# Reshaping a minibinder against serine acetyltransferase

The surface this binder covers on bacterial serine acetyltransferase is mostly helical, with leucine, isoleucine and aromatic side chains set among many arginines. The binder is a 66-residue miniprotein with two helices.

Target sequence: MIESREDLRRYLEADKQALGANTSHPLVRSKNSMVWLTDPIYRWERLLRRCEYWENCHASRLSFPIRLLLRRRFARQSARLGFSIPLNVFGPGLCILHYGSIVVSRHSRIGGGCTINSCVNIGAHKGGSPIIGERVYLGPGAKLFGAIEIADDVKVGANAVVCKSCEVPGSVLIGIPARPL

Starting binder: MKNNFTKEEWKKIYKVLSSLDKGFNLTLEEYSKKEKKGGSIKEFIRASKILEAFDQALEELEKKFD

This is the structural model for those sequences.
């Protein structure tokens, strides 16, 4: 969670590095920084982190108009990209591979270094929302829901439906219902 | 000195950020219209610079709390 200006800088840099390492666009990492500023996913992730910083660190009556302005920008850009992603659910180094529908429960917690495809749902169910470890890969169309725990370095295959915990790091989960390989 | 702003300082900061946000949205609308007719890199660059100015204004404000 972003709890200081130092955290904000760390999250912004980690997100940038994650997106630069996993972009499908050739030579984007070696291009002018102006190209990065025009990437809609990169811009959205910067806005996500600034919203988190202001809400977590500067929530006061006097700052409310600015926080509302930031939240309205965030809502507009989220709708444009197809994202329903609350603040404070993703750790640093978030790699969103494509715009498109992504829906995440506000009580979910996802560790740093997450790579996430489109059409992913991380949902609440009776008993809570998923707690997901570090460096998890979420394949396109993956569904994770309920009070489940997902270990570090887990890879969730395309269209897998994960409704049970996976406590073994590095596991590959596939199928409906998802099972370890 | 404390990093607290007066009510009037908050109003001025809000006006600056709101103006930049409005400028960005207007430029984005112009880009969208021209993209349908083959796009325009000038509007794209201008929107990016307005967004950078907005981020820089936020960063300067944030420094006053730390």

All structures and binding effects described here are computed by a predictive model, not measured at the bench. Each candidate applies one or more swaps to the working design, the best binder so far.

## E62->R

With E62->R in its second helix, the binder is predicted to bind more weakly. The swap reverses a charge, but neither this candidate nor the starting binder docks reliably, so contacts cannot explain the loss.

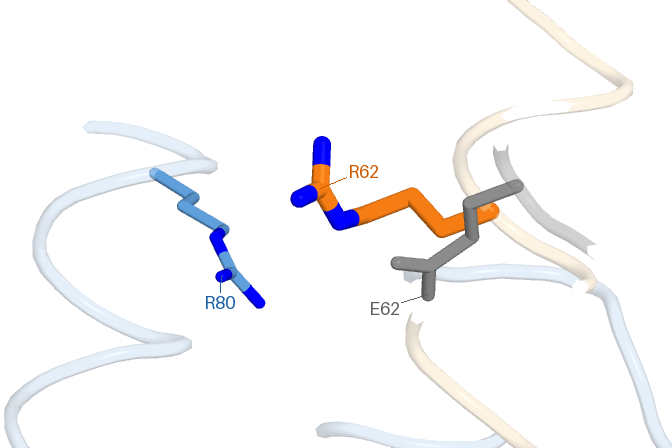
Binder E62->R near target R80, with the old binder laid onto the new pose; close-ups show old side chains in gray, new ones in orange and target residues in blue. Only one of the repeated predictions is pictured each time, with dashes for its possible hydrogen bonds; the text goes by what most predictions agree on, which may be fewer bonds.

## F5->E

The modelled interaction gets weaker with F5->E. An aromatic ring in a binder loop becomes an acid, again with no dependable pose to interpret. The starting binder remains the working design.

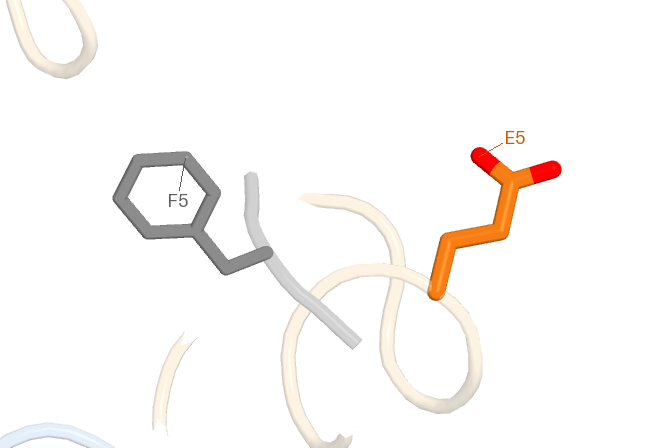
Binder F5->E, with the old binder laid onto the new pose and no target residue close enough to draw.

## G23->A

G23->A strengthens the modelled interaction and enters the working design. The alanine makes no consistent contact with the target, so its benefit is probably indirect. Alanine favors helical structure more than flexible glycine does and may steady the binder's first helix.

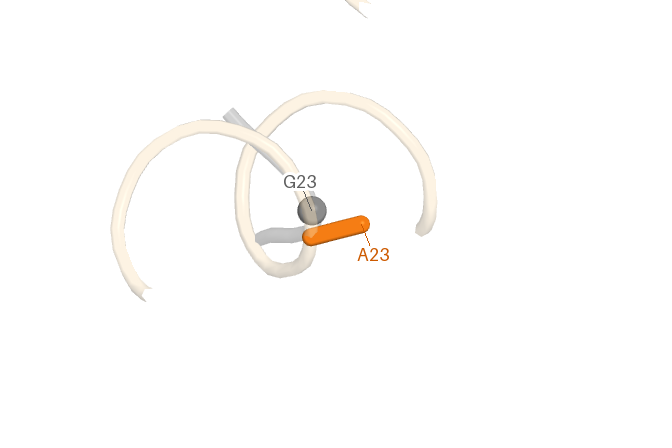
Binder G23->A, with no target residue close enough to draw.

## L28->K

L28->K leaves predicted binding about the same and is not kept. The first-helix leucine only grazes target R80, while lysine places a positive charge beside that arginine. Binder Y14 gains packing against target L69, which may offset the repulsion.

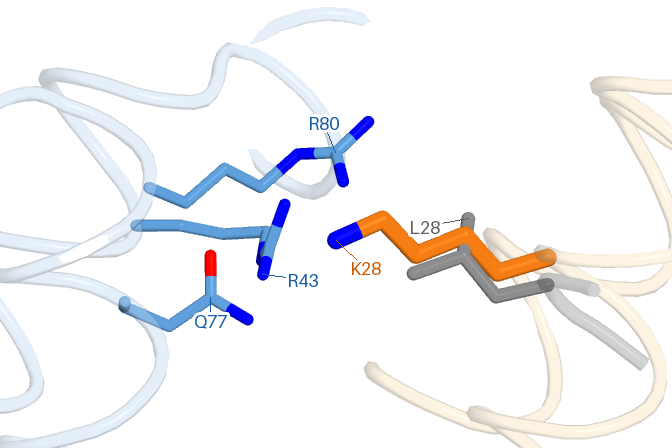
Binder L28->K with target R43, Q77 and R80.

## D21->Q

The D21->Q candidate is predicted to bind far more weakly. In the working design, this first-helix aspartate rests against target L69 and R73 and forms salt bridges with R73 and R76. Glutamine can hydrogen bond but has no charge, and the binder no longer docks reliably. The salt bridges appear to anchor it, and D21 stays.

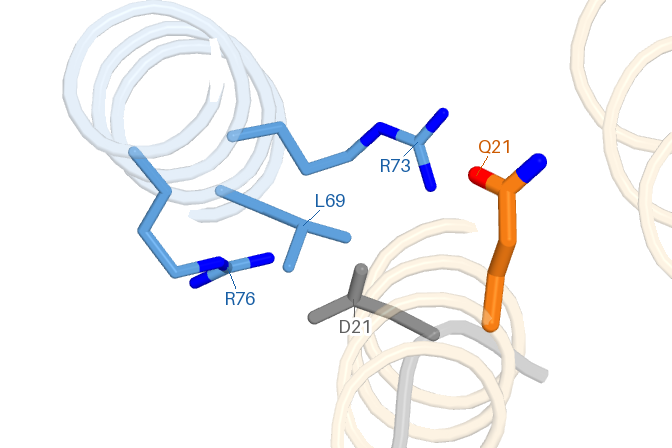
Binder D21->Q laid onto the earlier pose, with target L69, R73 and R76.

## K7->I

K7->I weakens the modelled interaction and is dropped. The lysine, early in the first helix, lies against target L62. Isoleucine might seem a natural partner for a leucine, yet the pose becomes uncertain, for reasons the contacts do not reveal.

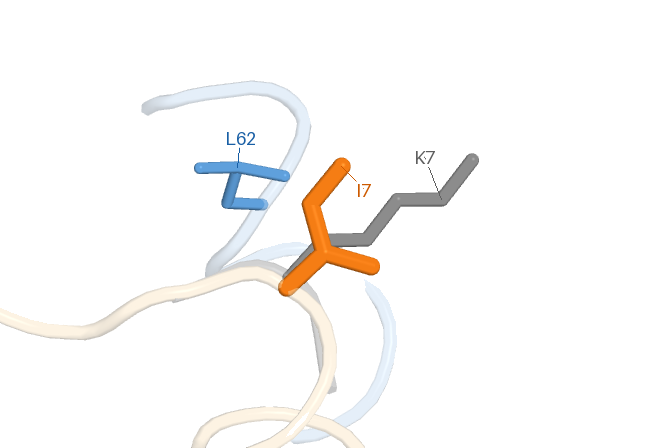
Binder K7->I with target L62.

## L17->F, F44->H and E59->Y

Together, L17->F, F44->H and E59->Y give weaker predicted binding. Beforehand, binder L17 packs against target I66, binder F44 meets target L37 and T38, and binder E59 skims target R5 and R50. Afterward there is no settled pose. Disturbed hydrophobic packing is plausible, but no single swap can be blamed, and none is kept.

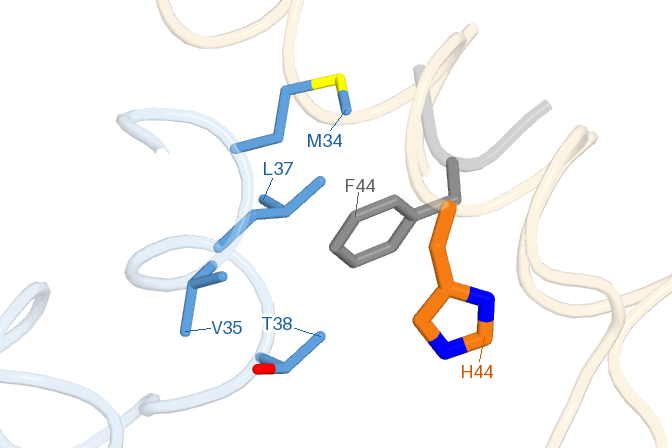
Binder F44->H laid onto the earlier pose, with target M34, V35, L37 and T38.

## F24->T

With F24->T, the binder is predicted to bind more tightly. The first-helix phenylalanine hardly reaches target R43, whereas threonine hydrogen bonds to target R73. Binder Y14 also settles against target L69. A small hydroxyl-bearing side chain seems to suit this spot among arginines better than a poorly packed ring. T24 joins A23 in the working design.

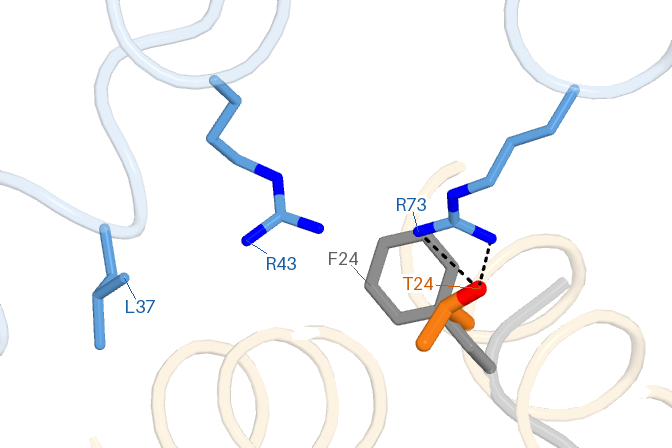
Binder F24->T with target L37, R43 and R73.

## E62->V

The modelled interaction gets much weaker with E62->V. The glutamate forms a salt bridge with target R50, lies against target Y53 and W54, and hydrogen bonds to that tryptophan. Valine is shorter and can make neither polar bond, which likely explains why reliable docking is lost. E62 stays.

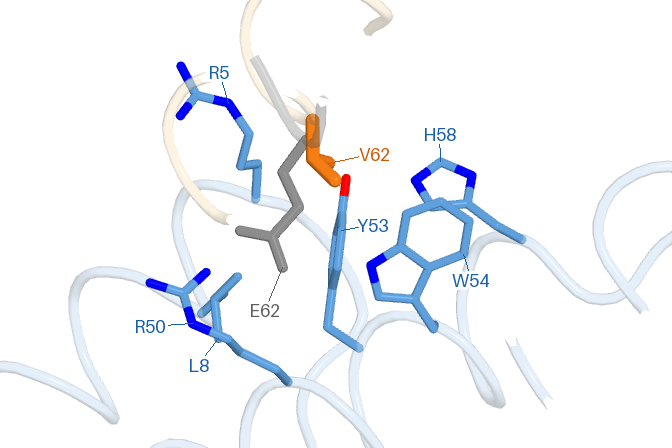
Binder E62->V laid onto the earlier pose, with target residues including R50, Y53 and W54.

## N3->E, S48->K and L51->W

Combining N3->E, S48->K and L51->W makes the modelled interaction stronger, and all three carry forward. In the second helix, binder L51 touches only target R43, while tryptophan spans R43, L47, R73 and Q77. Binder position 48 moves from target M34 to D39 and R43, although lysine shares the arginine's charge. Loop position 3 has no lasting contact in either form.

Elsewhere, binder T24, Y31 and F44 gain packing against target R73, W36 and D39 respectively, while contacts from binder I13 to target I66 and from binder F44 to target T38 disappear. The broad tryptophan ring is an appealing explanation, but this candidate does not isolate it.

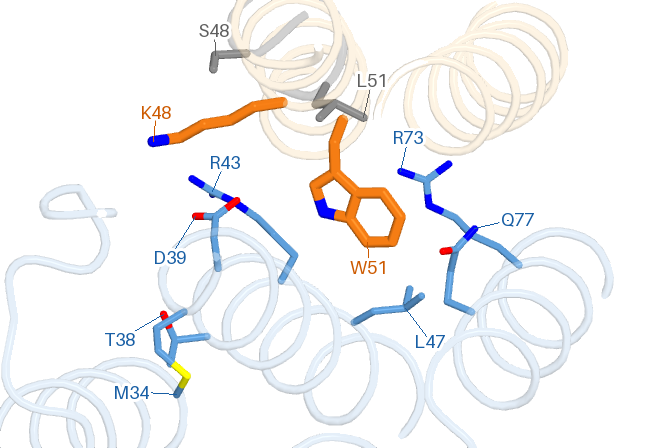
Binder L51->W and S48->K with target residues including D39, R43, L47, R73 and Q77.

## T27->D

Predicted binding weakens with T27->D, so threonine stays. Neither side chain holds a contact with the target, yet binder T24 loses its hydrogen bond to target R73, and binder L28 and Y31 leave target R80 and W36. New packing against target I66 and T38 apparently does not compensate. Aspartate may unsettle this stretch of the first helix.

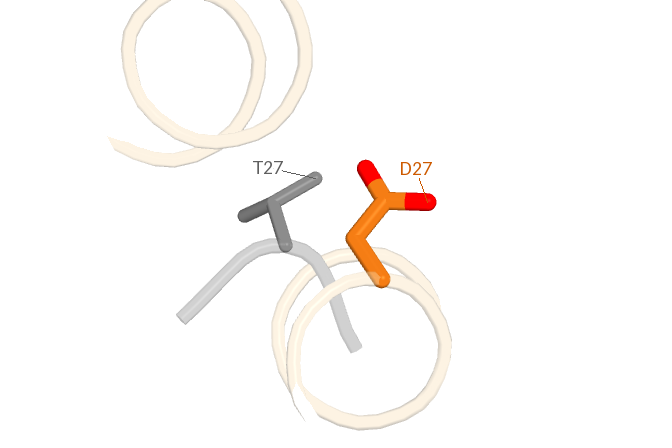
Binder T27->D, with no target residue close enough to draw.

## T24->S, E35->F and W51->E

The candidate carrying T24->S, E35->F and W51->E is predicted to bind more weakly and is set aside. Serine only brushes target R73, losing threonine's hydrogen bond, and phenylalanine gives up the faint contact of binder E35 with target S33 and W36. Binder E51 forms salt bridges with target R43 and R73 but lacks tryptophan's packing against L47, R73 and Q77. The pose also shifts, making the loss hard to assign.

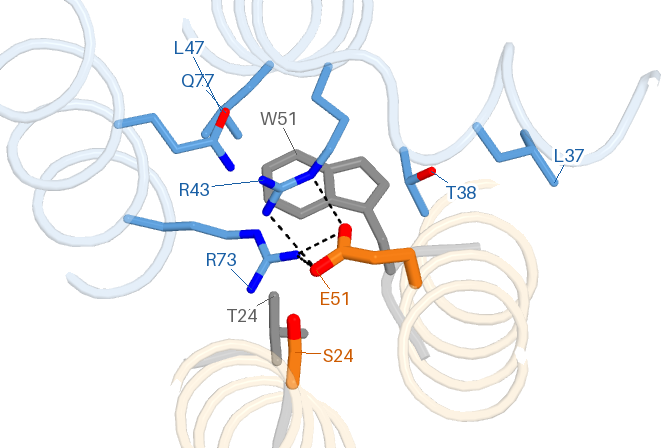
Binder W51->E and T24->S with target residues including R43, L47, R73 and Q77.

## E29->D, F44->Y and L58->I

E29->D, F44->Y and L58->I together yield tighter predicted binding. Binder D29 forms a salt bridge with target R80, where glutamate had no regular partner. Tyrosine keeps the ring contact with target W36 and D39 and adds a hydrogen bond to D39. Isoleucine meets target R50, W54 and L70, just as leucine did.

Binder N25 also gains a hydrogen bond to target Q77, while binder E62 loses packing against target R50 but keeps the salt bridge. Adding polar bonds to largely preserved packing may explain the gain. The swaps enter the working design as a group.

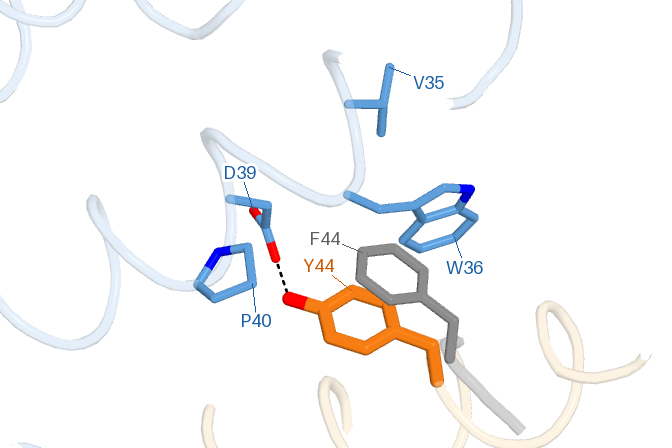
Binder F44->Y with target V35, W36, D39 and P40.

## D21->T, F54->I and D55->K

With D21->T, F54->I and D55->K, the modelled interaction gets far weaker. Threonine removes the charge that pairs with target R73 and R76, isoleucine replaces a ring resting on target L70 and R73, and lysine reverses the charge paired with target R46. The binder has no trustworthy pose afterward. Any of these changes could contribute, and all are discarded.

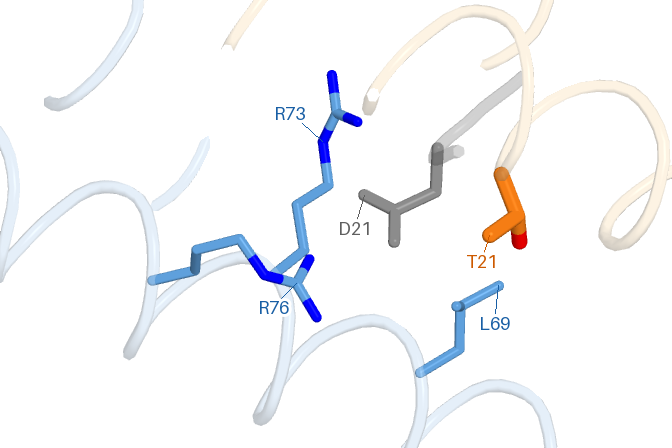
Binder D21->T laid onto the earlier pose, with target L69, R73 and R76.

## K63->E

A binder with K63->E is predicted to bind much more weakly. The lysine, late in the second helix, lies along target R5, which glutamate scarcely touches despite its opposite charge. The pose shifts, and binder W10 loses its packing against target W54, S63 and I66. That loss may outweigh new contacts with target L69, R80 and T38, though the cause of the shift is unclear. K63 stays.

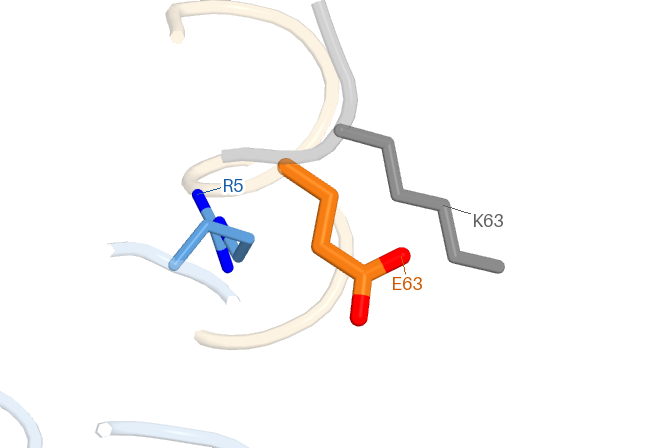
Binder K63->E with target R5.

## K48->A, I50->A and W51->D

K48->A, I50->A and W51->D sharply weaken the modelled interaction and are not adopted. Binder position 48 trades target R43 for L37, and position 50 has no stable contact either way. Binder D51 forms salt bridges with target R43 and R73 but loses tryptophan's reach to L47 and Q77.

Binder T24 and Y44 also lose packing, and N25 its hydrogen bond, while binder K49 and E52 find new contacts. As in the candidate with W51->E, extra salt bridges seem a poor exchange for broad packing, though accompanying swaps cloud both cases.

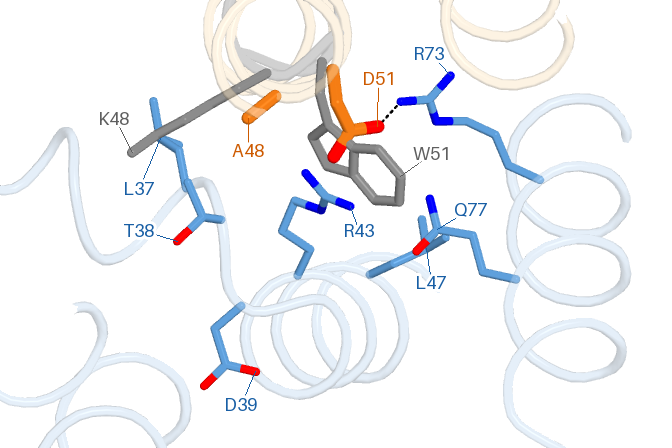
Binder W51->D and K48->A with target residues including L37, R43, L47, R73 and Q77.

## D21->W, T24->M and E52->Y

Predicted binding is far weaker with D21->W, T24->M and E52->Y, so the working design stands. Tryptophan covers target L69, R72 and R73 but cannot form aspartate's salt bridges. Methionine stays against target R73 without the hydrogen bond. Tyrosine exchanges a salt bridge with target R43 for glancing contact with M34 and L37. Each swap removes a polar bond to an arginine, and a new salt bridge from binder D55 to target R50 apparently falls short of replacing them.

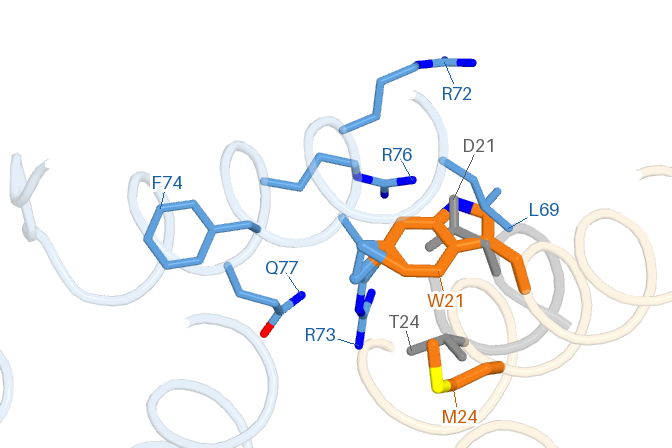
Binder D21->W and T24->M with target residues including L69, R72, R73 and R76.

## The resulting design

The best design overall carries N3->E, G23->A, F24->T, E29->D, F44->Y, S48->K, L51->W and L58->I. It has a confidently modelled interface and is predicted to bind far more tightly than the starting binder.

Final binder: MKENFTKEEWKKIYKVLSSLDKATNLTLDEYSKKEKKGGSIKEYIRAKKIWEAFDQAIEELEKKFD

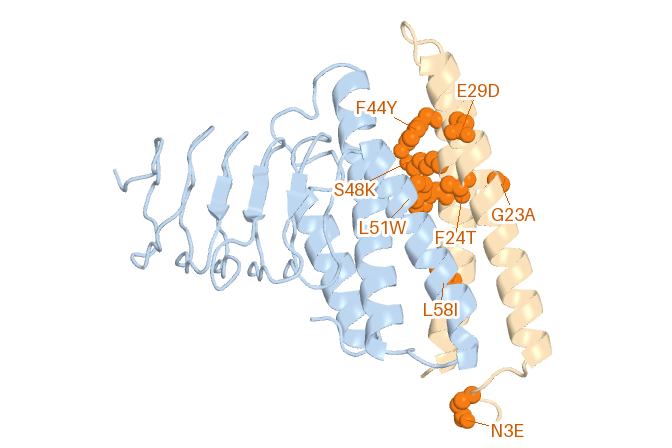
The final complex, with the target in pale blue, the binder in pale orange and side chains that differ from the start as orange spheres.

## What this target wants from a binder

The predictions favor acids placed where they reach the target's arginines. Single swaps support this most clearly for binder D21, facing target R73 and R76, and binder E62, facing target R50 and W54. Binder D29, E52, D55 and D66 add modelled salt bridges to target R80, R43, R46 and R5 respectively. At binder position 24, threonine is favored, with its hydrogen bond to target R73.

The modelled interface also relies on aromatic and hydrophobic packing. Binder W10, I58, L61 and F65 gather around target W54, while binder Y14, L17 and F54 cover target P65, I66, L69 and L70. A broad ring at binder position 51 and a hydrogen-bonding ring at 44 look favorable, though both come from grouped swaps. Away from direct contact, alanine is preferred to glycine at binder position 23.

The predictions argue against removing the anchoring acids, trading broad packing for extra charge, or adding acids simply because the surface is rich in arginine. T27->D and K63->E both weaken modelled binding, so a negative charge appears useful only where it meets a partner and leaves the surrounding contacts intact.